# Binding the helices and tail of a bacterial antitoxin

The surface covered by this 94-residue minibinder has two parts: a helical stretch of a bacterial antitoxin, and the extended tail that follows it. Binder strands and loops lie against the helices, while the tail pairs with binder strands through backbone hydrogen bonds. All structures and binding outcomes here are computed predictions, not measurements.

Target: MIAANYSTVRENFKEYCDRANNDVETIFVTRKSGGNVVILSEAEYNNMIENLYIRSNKANYDRLTKSIERLNQGKGIKKELMND

Starting binder: SSVTLGNYTARQSADGDFIEVLNKKGKILLRIPVPPSQRPVRRLYIPDKGEPLAVIRLGPDAEDDKQRLVFLKPLPNGDVEVLVVPPEDEEELQ

In silico complex, binder last:
Amino acid sequence: MIAANYSTVRENFKEYCDRANNDVETIFVTRKSGGNVVILSEAEYNNMIENLYIRSNKANYDRLTKSIERLNQGKGIKKELMND
Amino acid sequence: SSVTLGNYTARQSADGDFIEVLNKKGKILLRIPVPPSQRPVRRLYIPDKGEPLAVIRLGPDAEDDKQRLVFLKPLPNGDVEVLVVPPEDEEELQ
Repeated sequence: MIAANYSTVRENFKEYCDRANNDVETIFVTRKSGGNVVILSEAEYNNMIENLYIRSNKANYDRLTKSIERLNQGKGIKKELMND
Repeated sequence: SSVTLGNYTARQSADGDFIEVLNKKGKILLRIPVPPSQRPVRRLYIPDKGEPLAVIRLGPDAEDDKQRLVFLKPLPNGDVEVLVVPPEDEEELQ
């Protein structure tokens, strides 16, 4: 998470888009007036929405938690990648 | 709609029949079949303490306790390990 003022982000917009996407960075854009803005990648936005959704449904969250426990207990079925 | 961990990406194929794991050049290294009973496919990135996981959930929400999960787990050399966790009552499912 980083903060930058509006003028700096405007002048370097591609760089901040690349930071958001490549470095998974959340950018707080500060403004003198009109309110602050947040820039994050579409992938991070969708991931945040999915994480909120799974936590709002107890059955889905309990299943996820239980499956992670089973992974840690060695119950995962390993799949081989081609040309590793 | 995809999830990325390191140099690897997992996505559902265009026809919906597979989860594909790709390298950064877009080469498909693995296909995991997705039967109709395991839809919808959802993607989730879950940071763990000190080690991230990428998780793909297969199966309907809330109405089916038989979801299957596909994990991408990081390896020390920058590779990933792909693991499938079946439902409890289908641990032998191939």

Each trial changes the best design so far and is ranked against it.

## The helical face and the loop beside it

Q: Does Leu69Tyr undermine what the starting design is predicted to do well?

A: No, it builds on it, and the change is carried forward. On its binder strand, Leu69 rests against target Leu64 and Ser67. Tyrosine keeps both contacts, reaches target Arg63 and hydrogen-bonds to the backbone of target Leu64. A ring with a polar tip seems to suit this partly polar patch, even though binder Arg57 trades its contacts with target Glu50 and Ile54 for a hydrogen bond to Asn60.

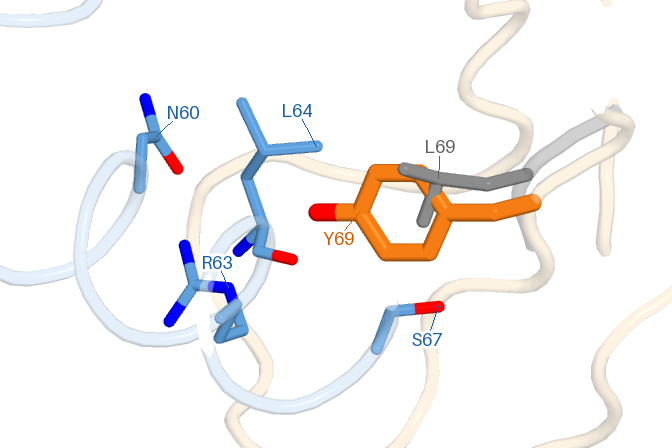
Leu69Tyr, with the old side chain gray, the new one orange, and target Asn60, Arg63, Leu64 and Ser67 blue. Here and below, any dashes link polar atoms that lie close in one sampled model; the discussion ignores those that don't recur across predictions.

Q: Is the Asp64Thr variant predicted to be a stronger binder than the best design so far, or a weaker one?

A: A far weaker one. Asp64, in a binder loop, forms a salt bridge with target Arg63. Threonine removes that charge, but the variant cannot be placed reliably on the target, so the cause is uncertain.

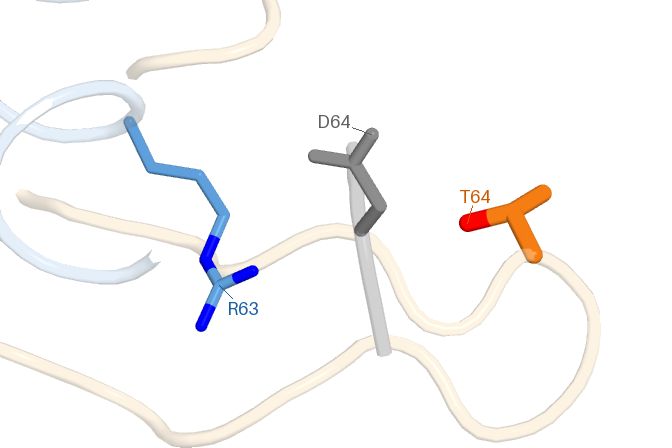
Asp64Thr overlaid on the earlier design's pose, beside target Arg63.

Q: If Asp64Pro goes in instead, does predicted binding go down?

A: No, it goes up, and proline stays. It also gives up the salt bridge, but touches target Ala59 and makes a backbone hydrogen bond to target Arg63. Charge is therefore dispensable here. Proline may hold the loop in a useful shape that threonine disfavors.

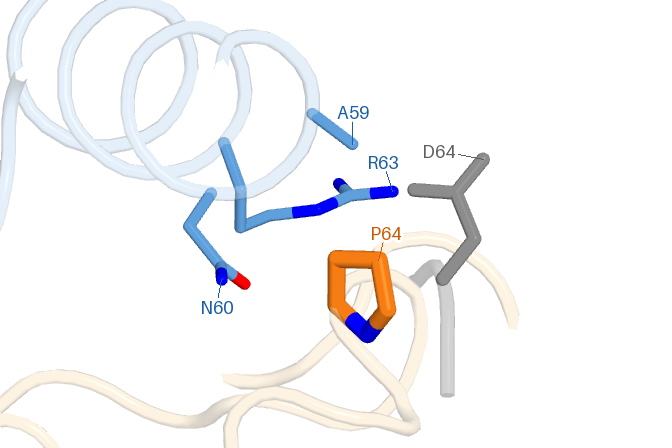
Asp64Pro with target Ala59, Asn60 and Arg63.

## Along the tail and the adjoining helix

Q: Any predicted binding penalty from Val80Trp?

A: Yes, a large one. Binder Val80, on a strand that pairs with the tail, only grazes target Leu81. With tryptophan, no dependable complex emerges, perhaps because there is no room for so large a ring.

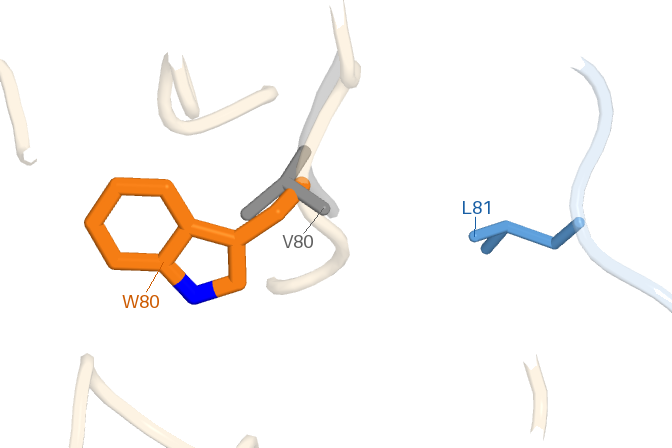
Val80Trp beside target Leu81.

Q: Does Glu88Tyr improve complementarity at the modelled interface?

A: No, predicted binding worsens sharply. Glu88, in a binder loop, forms a salt bridge with target Lys66 and lies against Arg70. The variant has no trustworthy bound arrangement, which suggests that this basic patch prefers an acidic partner.

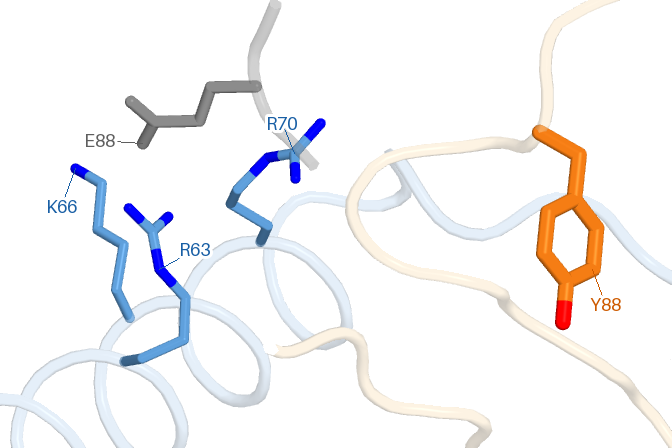
Glu88Tyr overlaid on the earlier design's pose, with target Arg63, Lys66 and Arg70.

Q: Does Val84Gln undermine the predicted binding of the best design so far?

A: Yes, it does. Both residues pair with the backbone of target Ile77 and touch Lys79, so the local contacts do not explain the drop. Binder Glu81 loses its salt bridge with target Lys78, and valine's greater preference for strands may also matter.

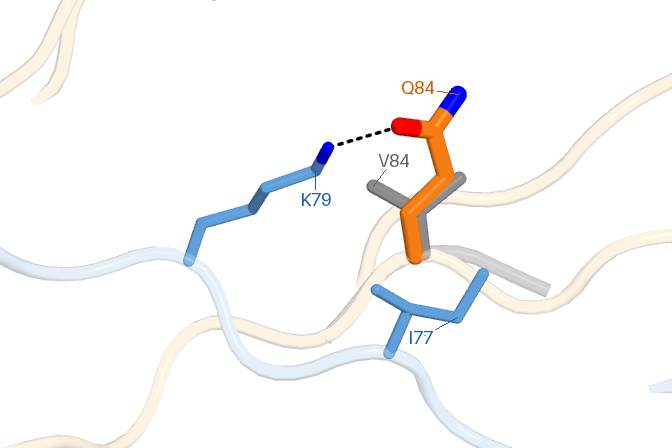
Val84Gln with target Ile77 and Lys79.

## Across the target's helices

Q: Which better describes Arg42Asn+Tyr45His+Gln67His: stronger predicted binding, or weaker?

A: Weaker. Binder position 42 loses its salt bridge with target Glu50 and its contact with Tyr53. In the binder loop, His67 touches target Asn60 but lacks glutamine's hydrogen bond to it and contact with Arg63. Binder His45 keeps the backbone bonds to target Asn47 and Asn51. The lost polar links are plausible causes, but no single change can be blamed.

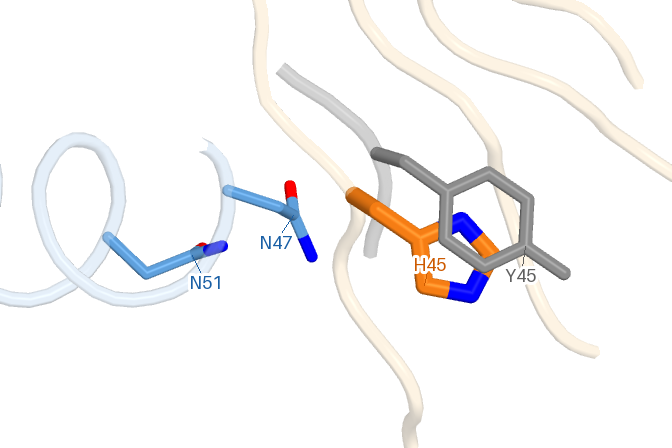
Tyr45His with target Asn47 and Asn51.

Q: With Phe71Ile, does computed binding go down?

A: Yes, it drops steeply. From its binder strand, Phe71 covers target Ser67, Ile68 and Leu71. Isoleucine yields no reliable complex, possibly because it is too short to span this largely hydrophobic patch.

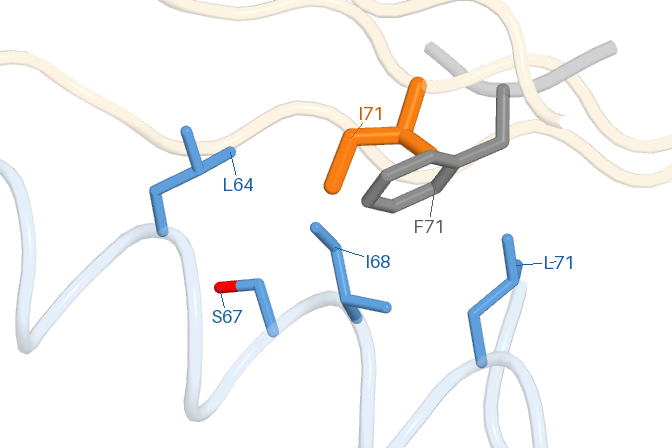
Phe71Ile facing target Leu64, Ser67, Ile68 and Leu71.

Q: Is any penalty expected from Phe71Leu?

A: Yes, a heavy one, again without a convincing placement. Leucine branches differently from isoleucine yet also fares badly, so the patch probably needs the ring's size and flat face as well as its hydrophobicity.

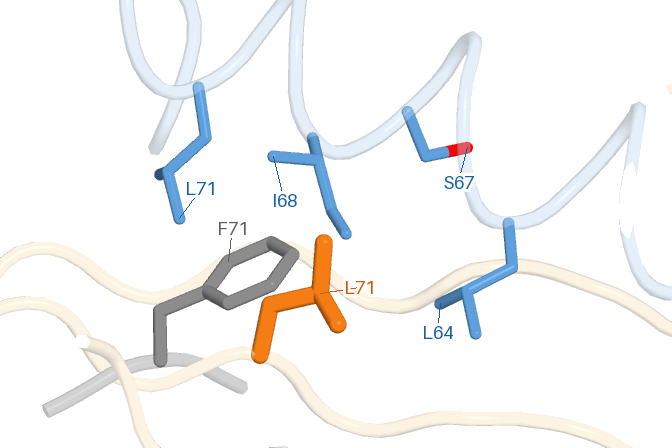
Phe71Leu facing target Leu64, Ser67, Ile68 and Leu71.

Q: Does Pro35Ala+Tyr45Ile+Pro47Ser improve the fit to the target?

A: Yes, predicted binding improves, and all three changes are kept. Binder positions 35, in a loop, and 47, in a strand, have no consistent target contact before or after. Binder Ile45 retains the backbone bonds to target Asn47 and Asn51. The gains lie elsewhere: binder Tyr8, Ile46 and Asp48 now meet target Leu81, Ile68 and Asn72, respectively. Removing a strand proline and adding isoleucine may make the strand more regular, though the trial isolates neither effect.

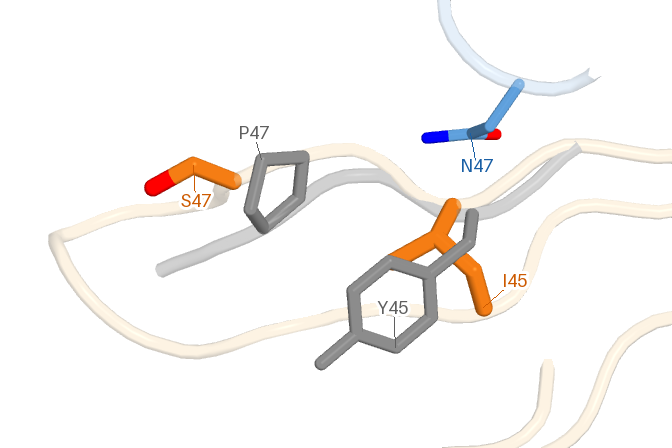
Tyr45Ile+Pro47Ser near target Asn47.

## The rim and the start of the tail

Q: Does Glu92Arg undermine what the best design so far does well?

A: No, it keeps pace in the prediction, but is not adopted. Neither residue at this binder loop position steadily touches the target. Binder Lys27 loses a salt bridge with target Asp84 at no evident cost.

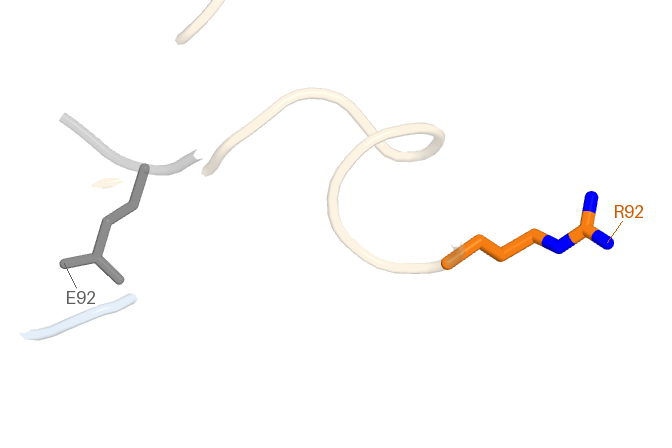
Glu92Arg, with the old binder overlaid on the new pose and no target residue close enough to draw.

Q: Is the Leu83Val variant expected to bind more strongly, or more weakly?

A: Neither; it ranks about the same, so leucine remains. At this binder strand position, valine still touches target Leu71 and Gly76 but no longer reaches Lys78, a contact that appears dispensable.

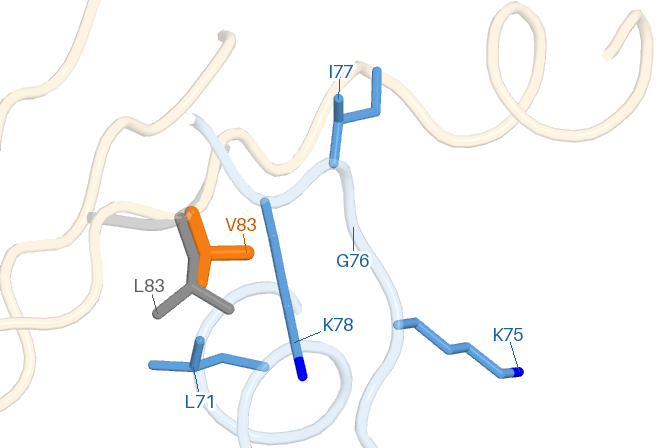
Leu83Val with target Leu71, Gly76 and Lys78.

Q: If Asp48Tyr is introduced, does predicted binding fall?

A: No, it holds steady, and aspartate stays on this strand. Tyrosine preserves the hydrogen bond to target Asn72 and adds contact with Ile68. Binder Ile46 loses its own contact with target Ile68, so gain and loss may cancel.

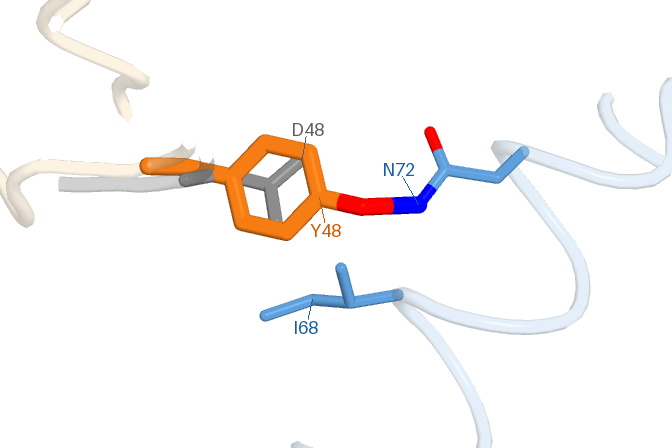
Asp48Tyr with target Ile68 and Asn72.

## The strands and loops facing the helices

Q: Any computed binding penalty from Ile45Ser?

A: Yes, a severe one. The backbone bonds to target Asn47 and Asn51 disappear, leaving only a glancing contact with Asn51. Tyrosine, histidine and isoleucine all support those bonds, so a larger side chain may help hold this binder strand in place.

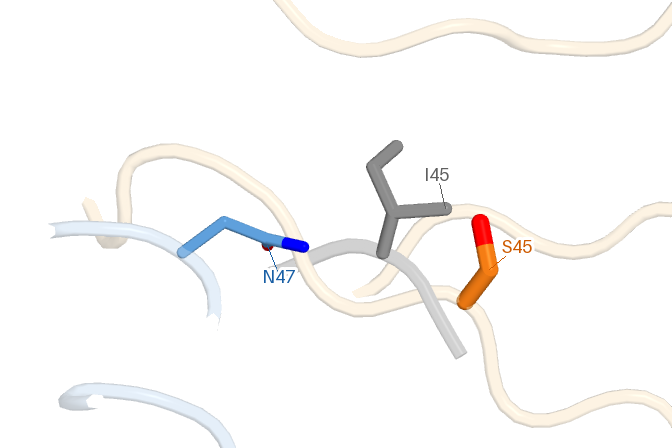
Ile45Ser near target Asn47.

Q: Does Lys49Asp+Gln67Arg+Leu83Tyr improve complementarity with the target?

A: No, predicted binding worsens. Binder loop position 49 loses its faint contact with target Asn72, and neighboring Asp48 loses its hydrogen bond there. Binder Arg67 still bonds to target Asn60 but leaves Arg63, perhaps through charge repulsion. Binder Tyr83 keeps leucine's contacts. The three effects cannot be separated.

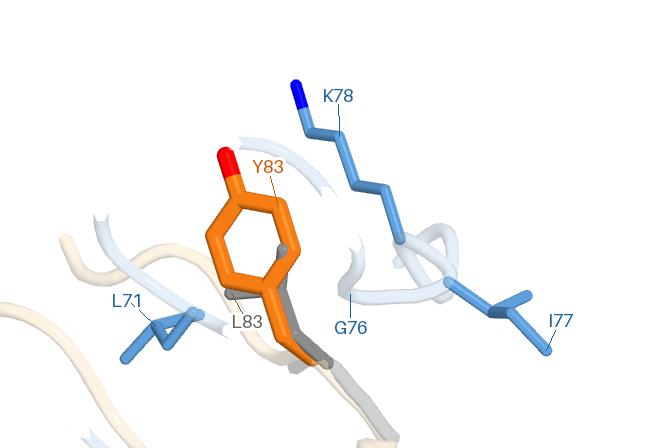
Leu83Tyr with target Leu71, Gly76, Ile77 and Lys78.

Q: Does Leu44Phe undermine the modelled interface?

A: No, predicted binding keeps pace, and leucine is retained. On this binder strand, phenylalanine still meets target Glu50 and Ile54 while exchanging Asn51 for Leu64. The added bulk seems only to redistribute the packing.

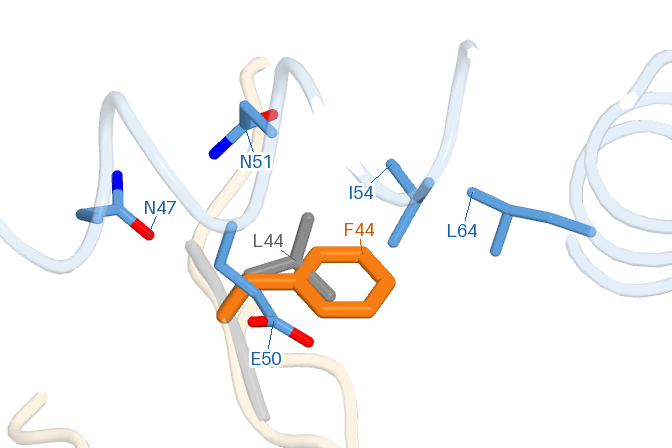
Leu44Phe with target Glu50, Asn51, Ile54 and Leu64.

Q: Does Ile46Phe make a stronger predicted binder, or a weaker one?

A: Neither; it is roughly equivalent and is not kept. The ring extends this strand position's reach from target Ile68 to Tyr61 and Leu64 as well. Possibly offsetting that, binder Asp48 loses its bond to target Asn72, and binder Lys73 its contact with target Leu71.

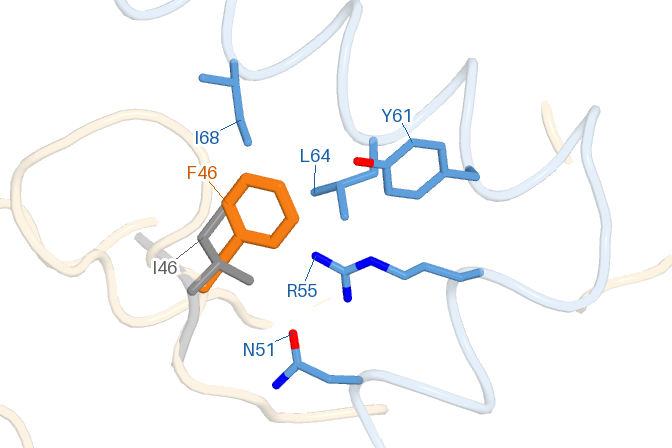
Ile46Phe with target Tyr61, Leu64 and Ile68.

## The whole interface

The best design overall carries Pro35Ala+Tyr45Ile+Pro47Ser+Asp64Pro+Leu69Tyr and is predicted to bind far better than the start.

Final binder: SSVTLGNYTARQSADGDFIEVLNKKGKILLRIPVAPSQRPVRRLIISDKGEPLAVIRLGPDAEPDKQRYVFLKPLPNGDVEVLVVPPEDEEELQ

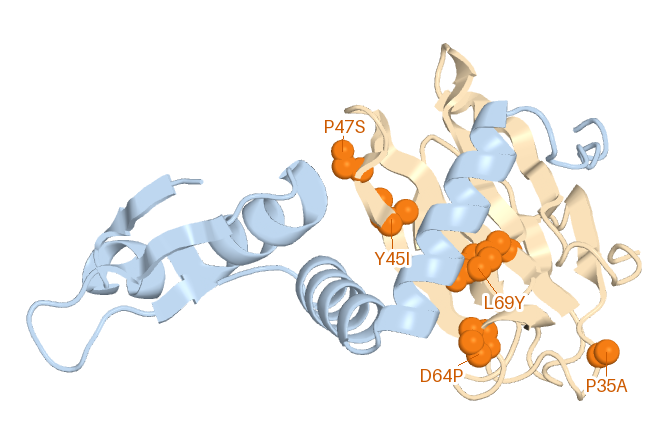
The final complex, with the target pale blue, the binder pale orange and side chains that differ from the start as orange spheres.

Against the target's helices, the predictions favor aromatic rings at binder positions 69 and 71, tyrosine and phenylalanine respectively, with proline at loop position 64. Binder position 45 appears to need a substantial side chain behind its backbone bonds, and isoleucine does well there together with Ala35 and Ser47. Along the tail, binder Leu29, Val82 and Val84 supply the backbone pairing. The favored design also keeps binder Glu88 near the target's basic patch, binder Arg42 opposite target Glu50, and binder Gln67 between target Asn60 and Arg63.

Larger rings at binder positions 44, 46 and 48 bring no predicted gain. The predictions argue against leucine or isoleucine at 71, serine at 45, threonine at 64, tryptophan at 80, glutamine at 84 and tyrosine at 88.